The target is the transcriptional activator HlyU from Maritalea.

Target sequence: MSFFKKLFGGGDKAESGPKILGETTVEGLRIVAIEMRAGQEYQLCGRIERTHENGDMDAVQFIRADKLTSADMAEKATLAKGEQIIRERGKTLFDGGENV

Starting minibinder: GRARQSFLIEFEKEEGGDTYDIEIWIYINDDGTYTVKIKVRRKGDDDDDDDYYYYDRGLSLEELIEILERRALSFALEVLRALQ

The predicted pose of the binder on its target:
Amino acid sequence: MSFFKKLFGGGDKAESGPKILGETTVEGLRIVAIEMRAGQEYQLCGRIERTHENGDMDAVQFIRADKLTSADMAEKATLAKGEQIIRERGKTLFDGGENV
Amino acid sequence: GRARQSFLIEFEKEEGGDTYDIEIWIYINDDGTYTVKIKVRRKGDDDDDDDYYYYDRGLSLEELIEILERRALSFALEVLRALQ
Repeated sequence: MSFFKKLFGGGDKAESGPKILGETTVEGLRIVAIEMRAGQEYQLCGRIERTHENGDMDAVQFIRADKLTSADMAEKATLAKGEQIIRERGKTLFDGGENV
Repeated sequence: GRARQSFLIEFEKEEGGDTYDIEIWIYINDDGTYTVKIKVRRKGDDDDDDDYYYYDRGLSLEELIEILERRALSFALEVLRALQ
């Protein structure tokens, strides 16, 4: 089956979305910790979202090879990494594809 | 409204006694093609002049996979498969 179908699942035929371990807001951006299993461990995996007043949305899903032994540790590490990404890259976080 | 998504994949790779930080940005363009940016930096080196960068755009998924395979970026391939 096409990789694209899984990545962009349809509205009415919801494959349930990724399991969310936790979320927070930093500098007006939503950080979501996403469950990504790697064997008996959890990959560091999250998403940073910016929603504009006109309803447009930008999202960066960040994934690291770091593995964590529990869902609680994965949540905490992922949210902290998301905050670090926001502080290091600022609003240019969402500009990469457009400015290459 | 419109939605735009990109991926930031980060990992370390050991080569010849050195550790490298690998940073890969993948952007899904509106026309369904991909843009990829790859940054490679030796860990512990603060001199940005030693960074390696690769950039390509207008890629199909198959072309993106080939680029990652050719560069032996197996963690990035693993991530793409997991996002299926």

All structures and binding outcomes here are computed predictions, and none has been measured.

## Step 1: Positions 7, 25, 37 and 55

The mutations are phenylalanine 7 to threonine, tryptophan 25 and lysine 37 to tyrosine, and tyrosine 55 to tryptophan. On the target, the binder's Phe7 touches Leu7 and Gln61, Trp25 covers Val60, Arg89 and Leu93, and Lys37 meets Val100; Tyr55 is free.

The variant is predicted to bind far less avidly than the incumbent, the starting design. The pose shifts, Thr7 loses the target's Gln61, and both new tyrosines settle on its Gly96–Glu98 loop. Giving up the broad tryptophan contact may be costly.

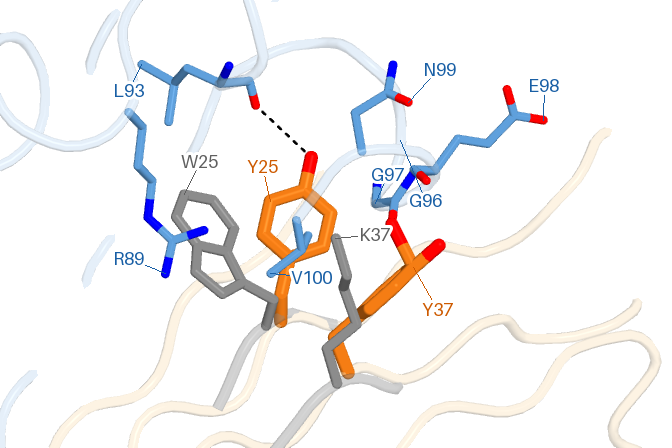
Tryptophan 25 and lysine 37 to tyrosine near target Arg89, Leu93 and Gly96–Val100, with old side chains gray, new ones orange and the target blue. Dashes in these pictures mark polar contacts in a single prediction; the description keeps to bonds found in a majority of the models.

## Step 2: Positions 3, 55 and 57

Alanine 3 goes to valine, tyrosine 55 to alanine and arginine 57 to proline. Only Ala3 reaches the target, grazing its Met57.

The predicted call: binding is flat, and the incumbent stays. The new residues are equally detached, which probably explains the tolerance.

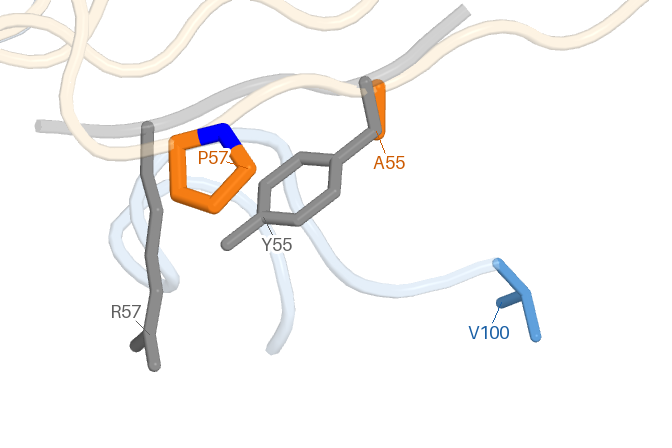
Arginine 57 to proline and tyrosine 55 to alanine, with target Val100.

## Step 3: Positions 23, 28 and 37

Glutamate 23 becomes glutamine, isoleucine 28 tyrosine and lysine 37 tryptophan. The old residues respectively form a salt bridge with the target's Arg89, touch its Phe8 and touch its Val100.

Against the incumbent, this binder shows a large predicted loss of affinity. No reliable pose emerges, so the lost charge and added bulk are only suspects.

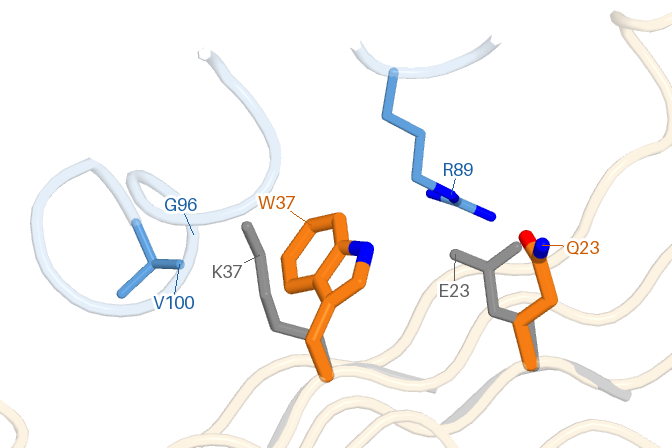
Lysine 37 to tryptophan and glutamate 23 to glutamine, overlaid on the earlier pose by target Arg89, Gly96 and Val100.

## Step 4: Positions 1, 32 and 75

This step takes glycine 1 to threonine, glycine 32 to leucine and phenylalanine 75 to tyrosine. The glycines only brush the target, whereas Phe75 lies against its Gln43, Ile63, Arg64 and Ala65.

The variant is expected to bind less avidly than the incumbent. Tyr75 hydrogen-bonds to the target's Gln43 and keeps its Ala65, but leaves Ile63 and Arg64. The polar bond may not repay that packing, though either glycine mutation could contribute.

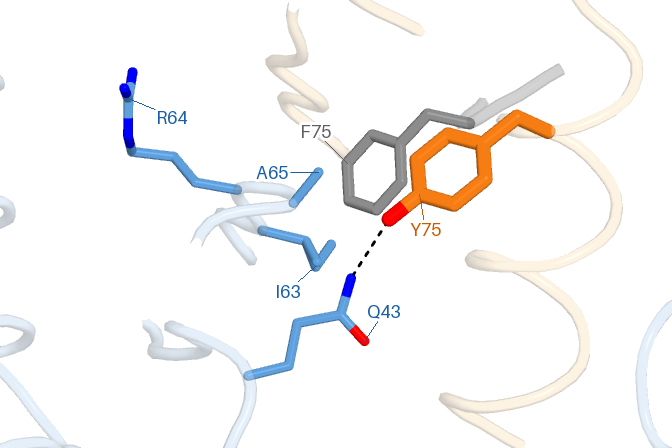
Phenylalanine 75 to tyrosine, with target Gln43 and Ile63–Ala65.

## Step 5: Positions 9, 37, 79 and 84

The mutations are isoleucine 9 to valine, lysine 37 to isoleucine, valine 79 to leucine and glutamine 84 to glycine. Val79 rests on the target's Ile63, which Ile9 skims; Lys37 meets its Val100, and Gln84 its Phe3 and Lys6.

The computed call: binding is sharply down. The complex is too uncertain to show why these mostly modest changes cost so much.

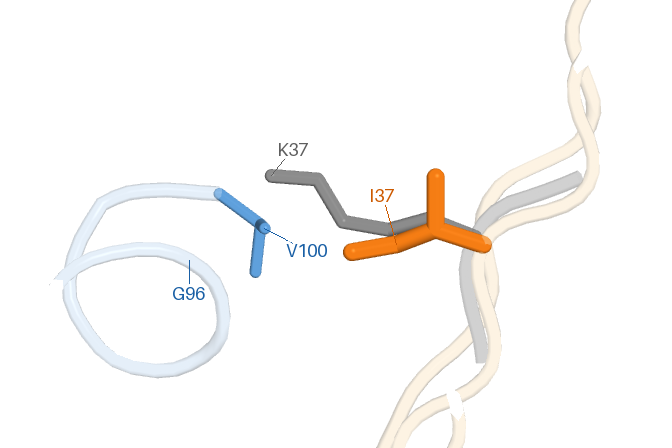
Lysine 37 to isoleucine, overlaid on the earlier pose by target Gly96 and Val100.

## Step 6: Positions 6, 37 and 55

Serine 6 goes to tryptophan, lysine 37 to glutamate and tyrosine 55 to leucine. Ser6 pairs through its backbone with the target's Ala59 and Gln61, Lys37 touches the target's Val100, and Tyr55 is free.

Relative to the incumbent, the variant shows a modelled loss of affinity. In a shifted pose, Trp6 keeps the pairing and adds the target's Asp58, Phe94 and Gly96, while Glu37 bridges to its Arg89. These apparent gains leave the decline unexplained.

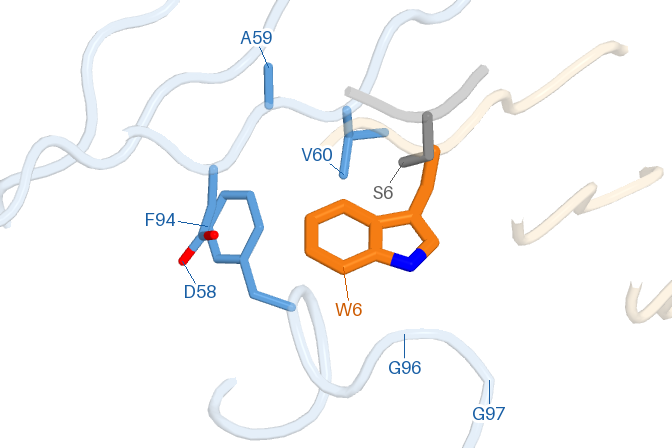
Serine 6 to tryptophan, with target Asp58–Val60, Phe94, Gly96 and Gly97.

## Step 7: Positions 3, 5, 6 and 55

Alanine 3 becomes valine, glutamine 5 leucine, serine 6 proline and tyrosine 55 alanine. Gln5 hydrogen-bonds to the target's Gln61 and Ser6 pairs with its Ala59 and Gln61; the other two contribute little contact.

The variant is predicted to bind less avidly than the incumbent. Pro6 touches the target's Val60 but loses the bond to its Ala59, and the binder's Arg2 and Arg4 release the target's Met57. Proline has no amide hydrogen to donate, so it plausibly frays the strand pairing.

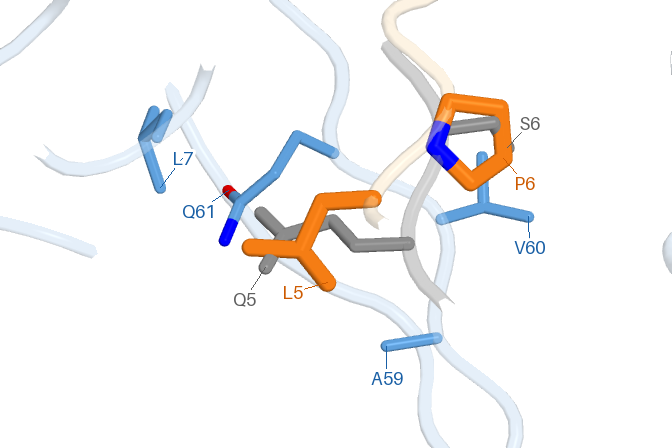
Glutamine 5 to leucine and serine 6 to proline, with target Leu7 and Ala59–Gln61.

## Step 8: Positions 4, 61 and 83

Arginine 4 and leucine 83 go to methionine, and leucine 61 to histidine. Arg4 pairs with the target's backbone and bridges to its Asp58, near the like charge of its Arg50. Both leucines touch the target's Phe3, and Leu83 also its Leu7.

The predicted call: binding is down. Met4 keeps the pairing and rests on the target's Asp58 and Phe94, while His61 and Met83 disengage. The lost salt bridge or hydrophobic contacts could be responsible.

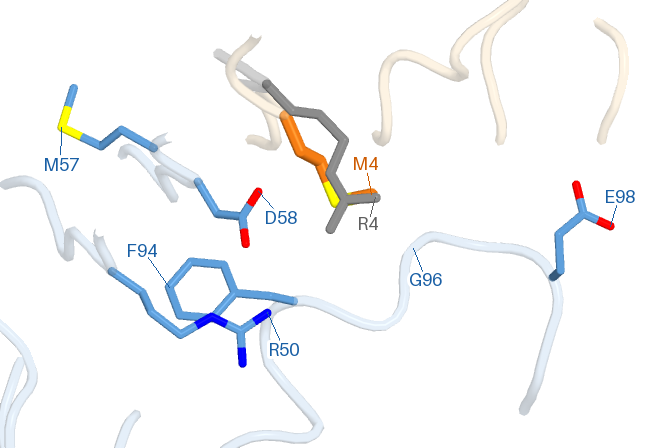
Arginine 4 to methionine, with target Arg50, Met57, Asp58 and Phe94.

## Step 9: Positions 8, 80 and 83

The mutations are leucine 8 to serine, leucine 80 to tyrosine and leucine 83 to isoleucine. Leu8 pairs with the target's Gln61 and Ile63 and lies on its Phe62; the other leucines touch its Phe3.

Compared with the incumbent, this binder shows a large computed loss of affinity, and no dependable pose. Serine probably cannot cover the aromatic ring as leucine does, although the helix mutations may also matter.

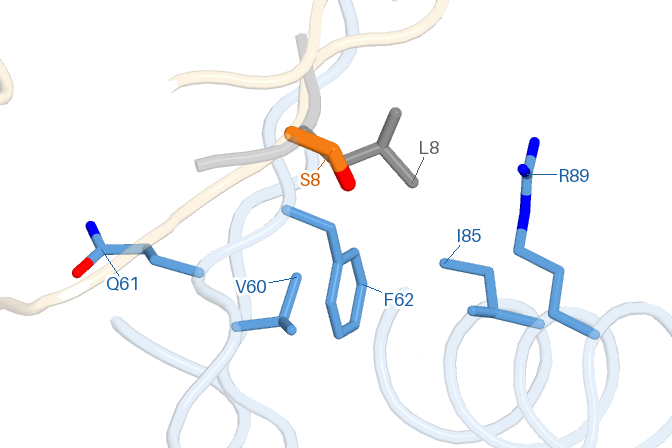
Leucine 8 to serine, overlaid on the earlier pose by target Val60–Phe62, Ile85 and Arg89.

## Step 10: Positions 10, 37 and 61

Glutamate 10 becomes methionine, lysine 37 leucine and leucine 61 valine. Glu10 pairs with the target's Ile63 and Ala65 and bridges to its Arg64 and Lys81. Lys37 touches the target's Val100, and Leu61 its Phe3.

The variant is expected to bind less avidly than the incumbent. Met10 keeps the backbone bonds and lies against both basic residues, but cannot offset their charge, a plausible cost. Leu37 holds its contact and Val61 does not.

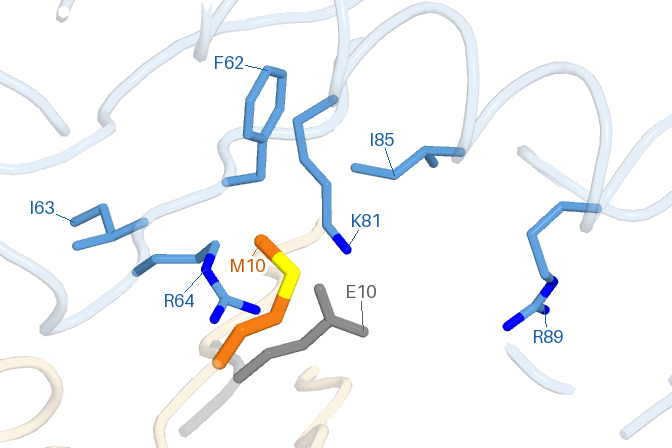
Glutamate 10 to methionine, with target Phe62–Arg64, Lys81, Ile85 and Arg89.

## Step 11: Positions 11, 23 and 75

Phenylalanine 11 goes to tyrosine, glutamate 23 to glutamine and phenylalanine 75 to aspartate. Phe11 grazes the target's Ala65, Glu23 bridges to its Arg89, and Phe75 covers the patch around its Ile63.

The modelled call: binding is steeply down. Tyr11 settles on the target's Ala65, but Gln23 offers only a hydrogen bond and Asp75 loses contact. Uncovering the patch and weakening the charge pair probably both hurt.

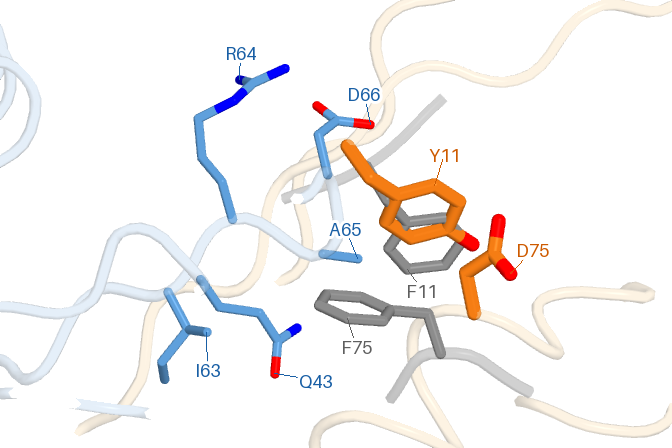
Phenylalanine 75 to aspartate and phenylalanine 11 to tyrosine, with target Gln43 and Ile63–Asp66.

## Step 12: Positions 1, 6, 7 and 35

The mutations are glycine 1 to serine, serine 6 to arginine, phenylalanine 7 to tyrosine and threonine 35 to isoleucine. Ser6 pairs with the target's Ala59 and Gln61, and Phe7 touches its Leu7 and Gln61. Gly1 barely reaches the target and Thr35 is free.

Against the incumbent, this binder shows a predicted gain in affinity, and all four mutations carry forward. Arg6 lies along the target's Val60 and Phe94 and hydrogen-bonds to the backbone of its Phe94 and Asp95. Tyr7 meets the target's Phe8 and Gln61, and Ile35 its Gly97. The pose shifts and pairing is lost at the binder's N-terminus, so the new grip on the target's C-terminal loop may more than compensate.

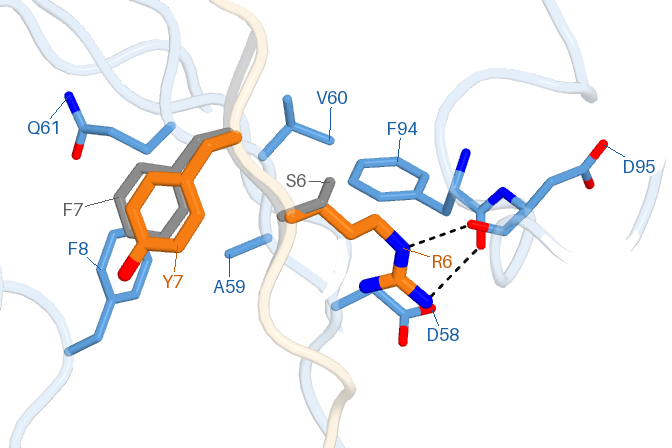
Serine 6 to arginine and phenylalanine 7 to tyrosine, with target Phe8, Asp58–Gln61, Phe94 and Asp95.

## Step 13: Positions 4, 23, 57 and 75

Arginines 4 and 57 become lysine, glutamate 23 isoleucine and phenylalanine 75 threonine. Arg4 is now free, Arg57 bridges to the target's Glu98 and Glu23 to its Arg89, and Phe75 covers the target's Ile63 patch.

The variant is predicted to bind much less avidly than the incumbent. Both salt bridges vanish and Thr75 merely skims the target's Ala65. As in step 11, positions 23 and 75 are suspects, but their effects cannot be separated.

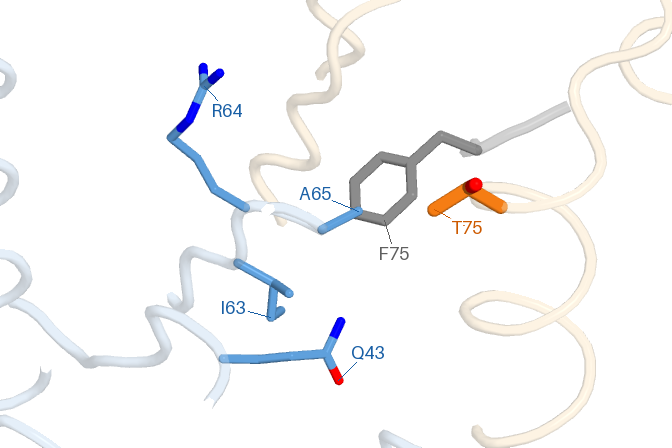
Phenylalanine 75 to threonine, with target Gln43 and Ile63–Ala65.

## Step 14: Positions 3, 43 and 56

Alanine 3 goes to valine, lysine 43 to threonine and aspartate 56 to alanine. None of the old residues has a lasting target contact.

The predicted call: binding is up, and all three mutations join the incumbent. Val3 touches the target's Gly96, while Thr43 and Ala56 stay free. The binder's Lys37 now bonds to the backbone of the target's Glu98, and Tyr55 packs against that residue. Better seating of this loop may explain the gain. Val3 made no such contact in steps 2 and 7, so any benefit seems to depend on context.

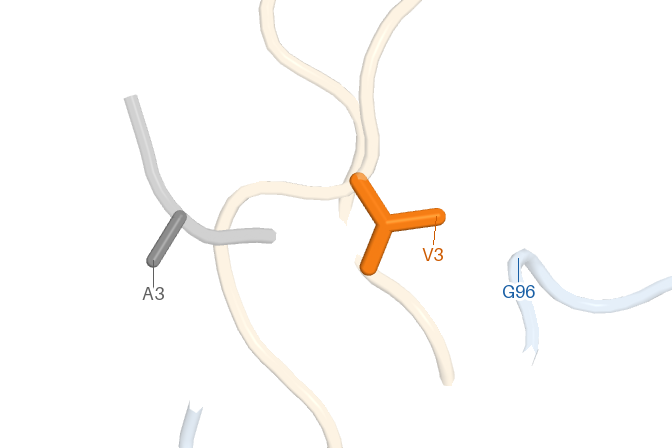
Alanine 3 to valine by target Gly96, with the old binder overlaid on the new pose.

## Step 15: Positions 2, 5 and 12

The mutations are arginine 2 to asparagine, glutamine 5 to leucine and glutamate 12 to proline. None of these residues now holds the target steadily.

Relative to the incumbent, the variant shows a large modelled loss of affinity and no trustworthy pose. Contacts do not explain this, though proline might distort the binder's first strand.

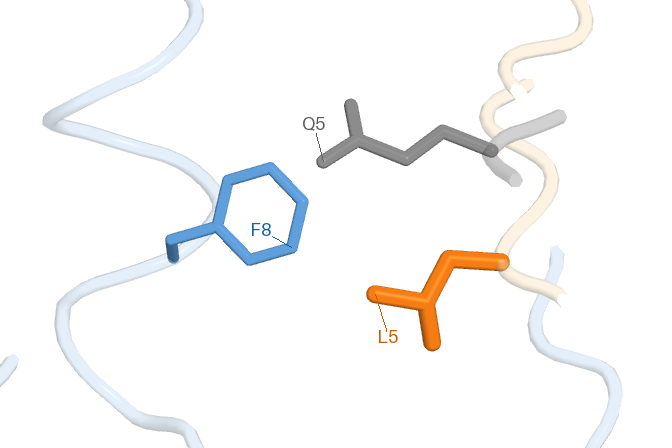
Glutamine 5 to leucine, with target Phe8.

## Step 16: Positions 6, 75 and 82

Arginine 6 becomes leucine, phenylalanine 75 arginine and alanine 82 tryptophan. Arg6 bonds to the backbone of the target's Phe94 and Asp95, Phe75 covers its Ile63 patch, and Ala82 is free.

The variant is expected to bind far less avidly than the incumbent. Leu6 still touches the target's Val60 and Phe94 but cannot bond to the loop, and Arg75 retains only the target's Ala65. Both losses probably count, and the return of N-terminal pairing does not offset them.

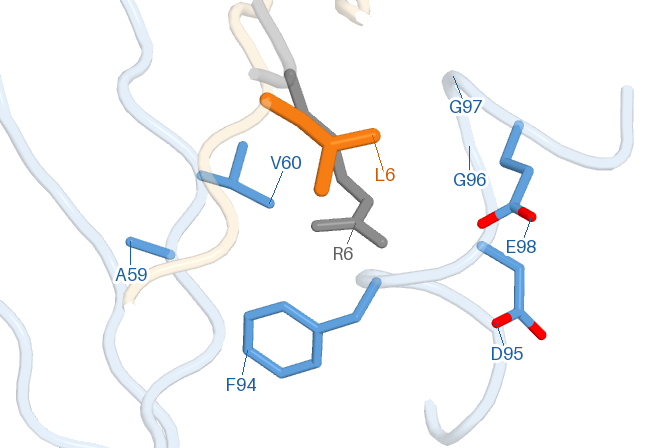
Arginine 6 to leucine, with target Ala59, Val60 and Phe94–Glu98.

## Step 17: Positions 10, 27, 35 and 55

Glutamate 10 goes to lysine, isoleucine 35 to leucine, and tyrosines 27 and 55 to glutamine. Glu10 bridges to the target's Arg64 and Lys81, while the other three line its Gly96–Asn99 loop.

The computed call: binding is sharply down. Lys10 loses both bridges and the backbone bond to the target's Ala65, and the other new residues only graze the loop. Charge repulsion and lost packing are both plausible causes.

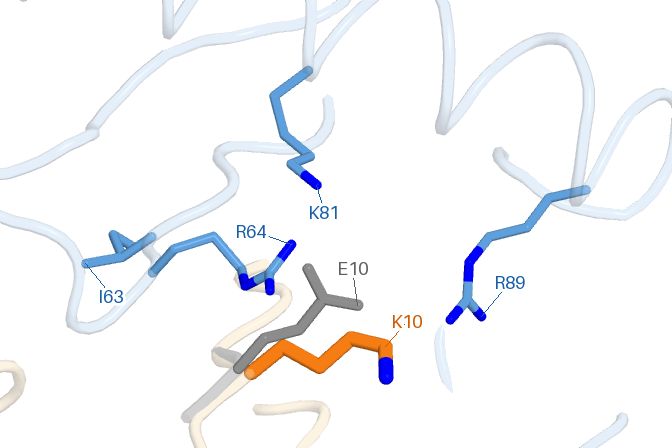
Glutamate 10 to lysine, with target Ile63, Arg64, Lys81 and Arg89.

## The final design

The best design comes from step 14 and carries the mutations of steps 12 and 14. It is predicted to bind better than the start, with a confidently modelled interface.

Final sequence: SRVRQRYLIEFEKEEGGDTYDIEIWIYINDDGTYIVKIKVRRTGDDDDDDDYYYYARGLSLEELIEILERRALSFALEVLRALQ

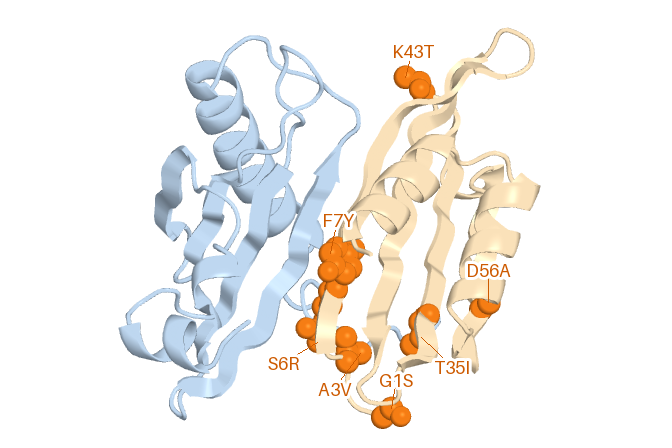
The final complex, with the target pale blue, the binder pale orange and side chains that differ from the start as orange spheres.

No mutation is tested alone, so each preference is an inference. The predictions favor a binder strand whose positions 6, 8 and 10 pair with the target's Gln61–Ala65 backbone. Leucine at 8 covers the target's Phe62 and Ile85, and glutamates at 10 and 23 answer its Arg64, Lys81 and Arg89. Tryptophan at 25 spans the target's Val60 and Arg89, while phenylalanine at 75 and valine at 79 cover its Ile63.

They also favor holding the target's Phe94–Asn99 loop, with Arg6, Lys37 and Tyr55 donating hydrogen bonds to its backbone and Val3, Tyr27 and Ile35 lying against its glycines. They argue against proline in the pairing strand, neutralizing or reversing either glutamate, replacing Lys37, and putting polar or charged side chains at 8 or 75.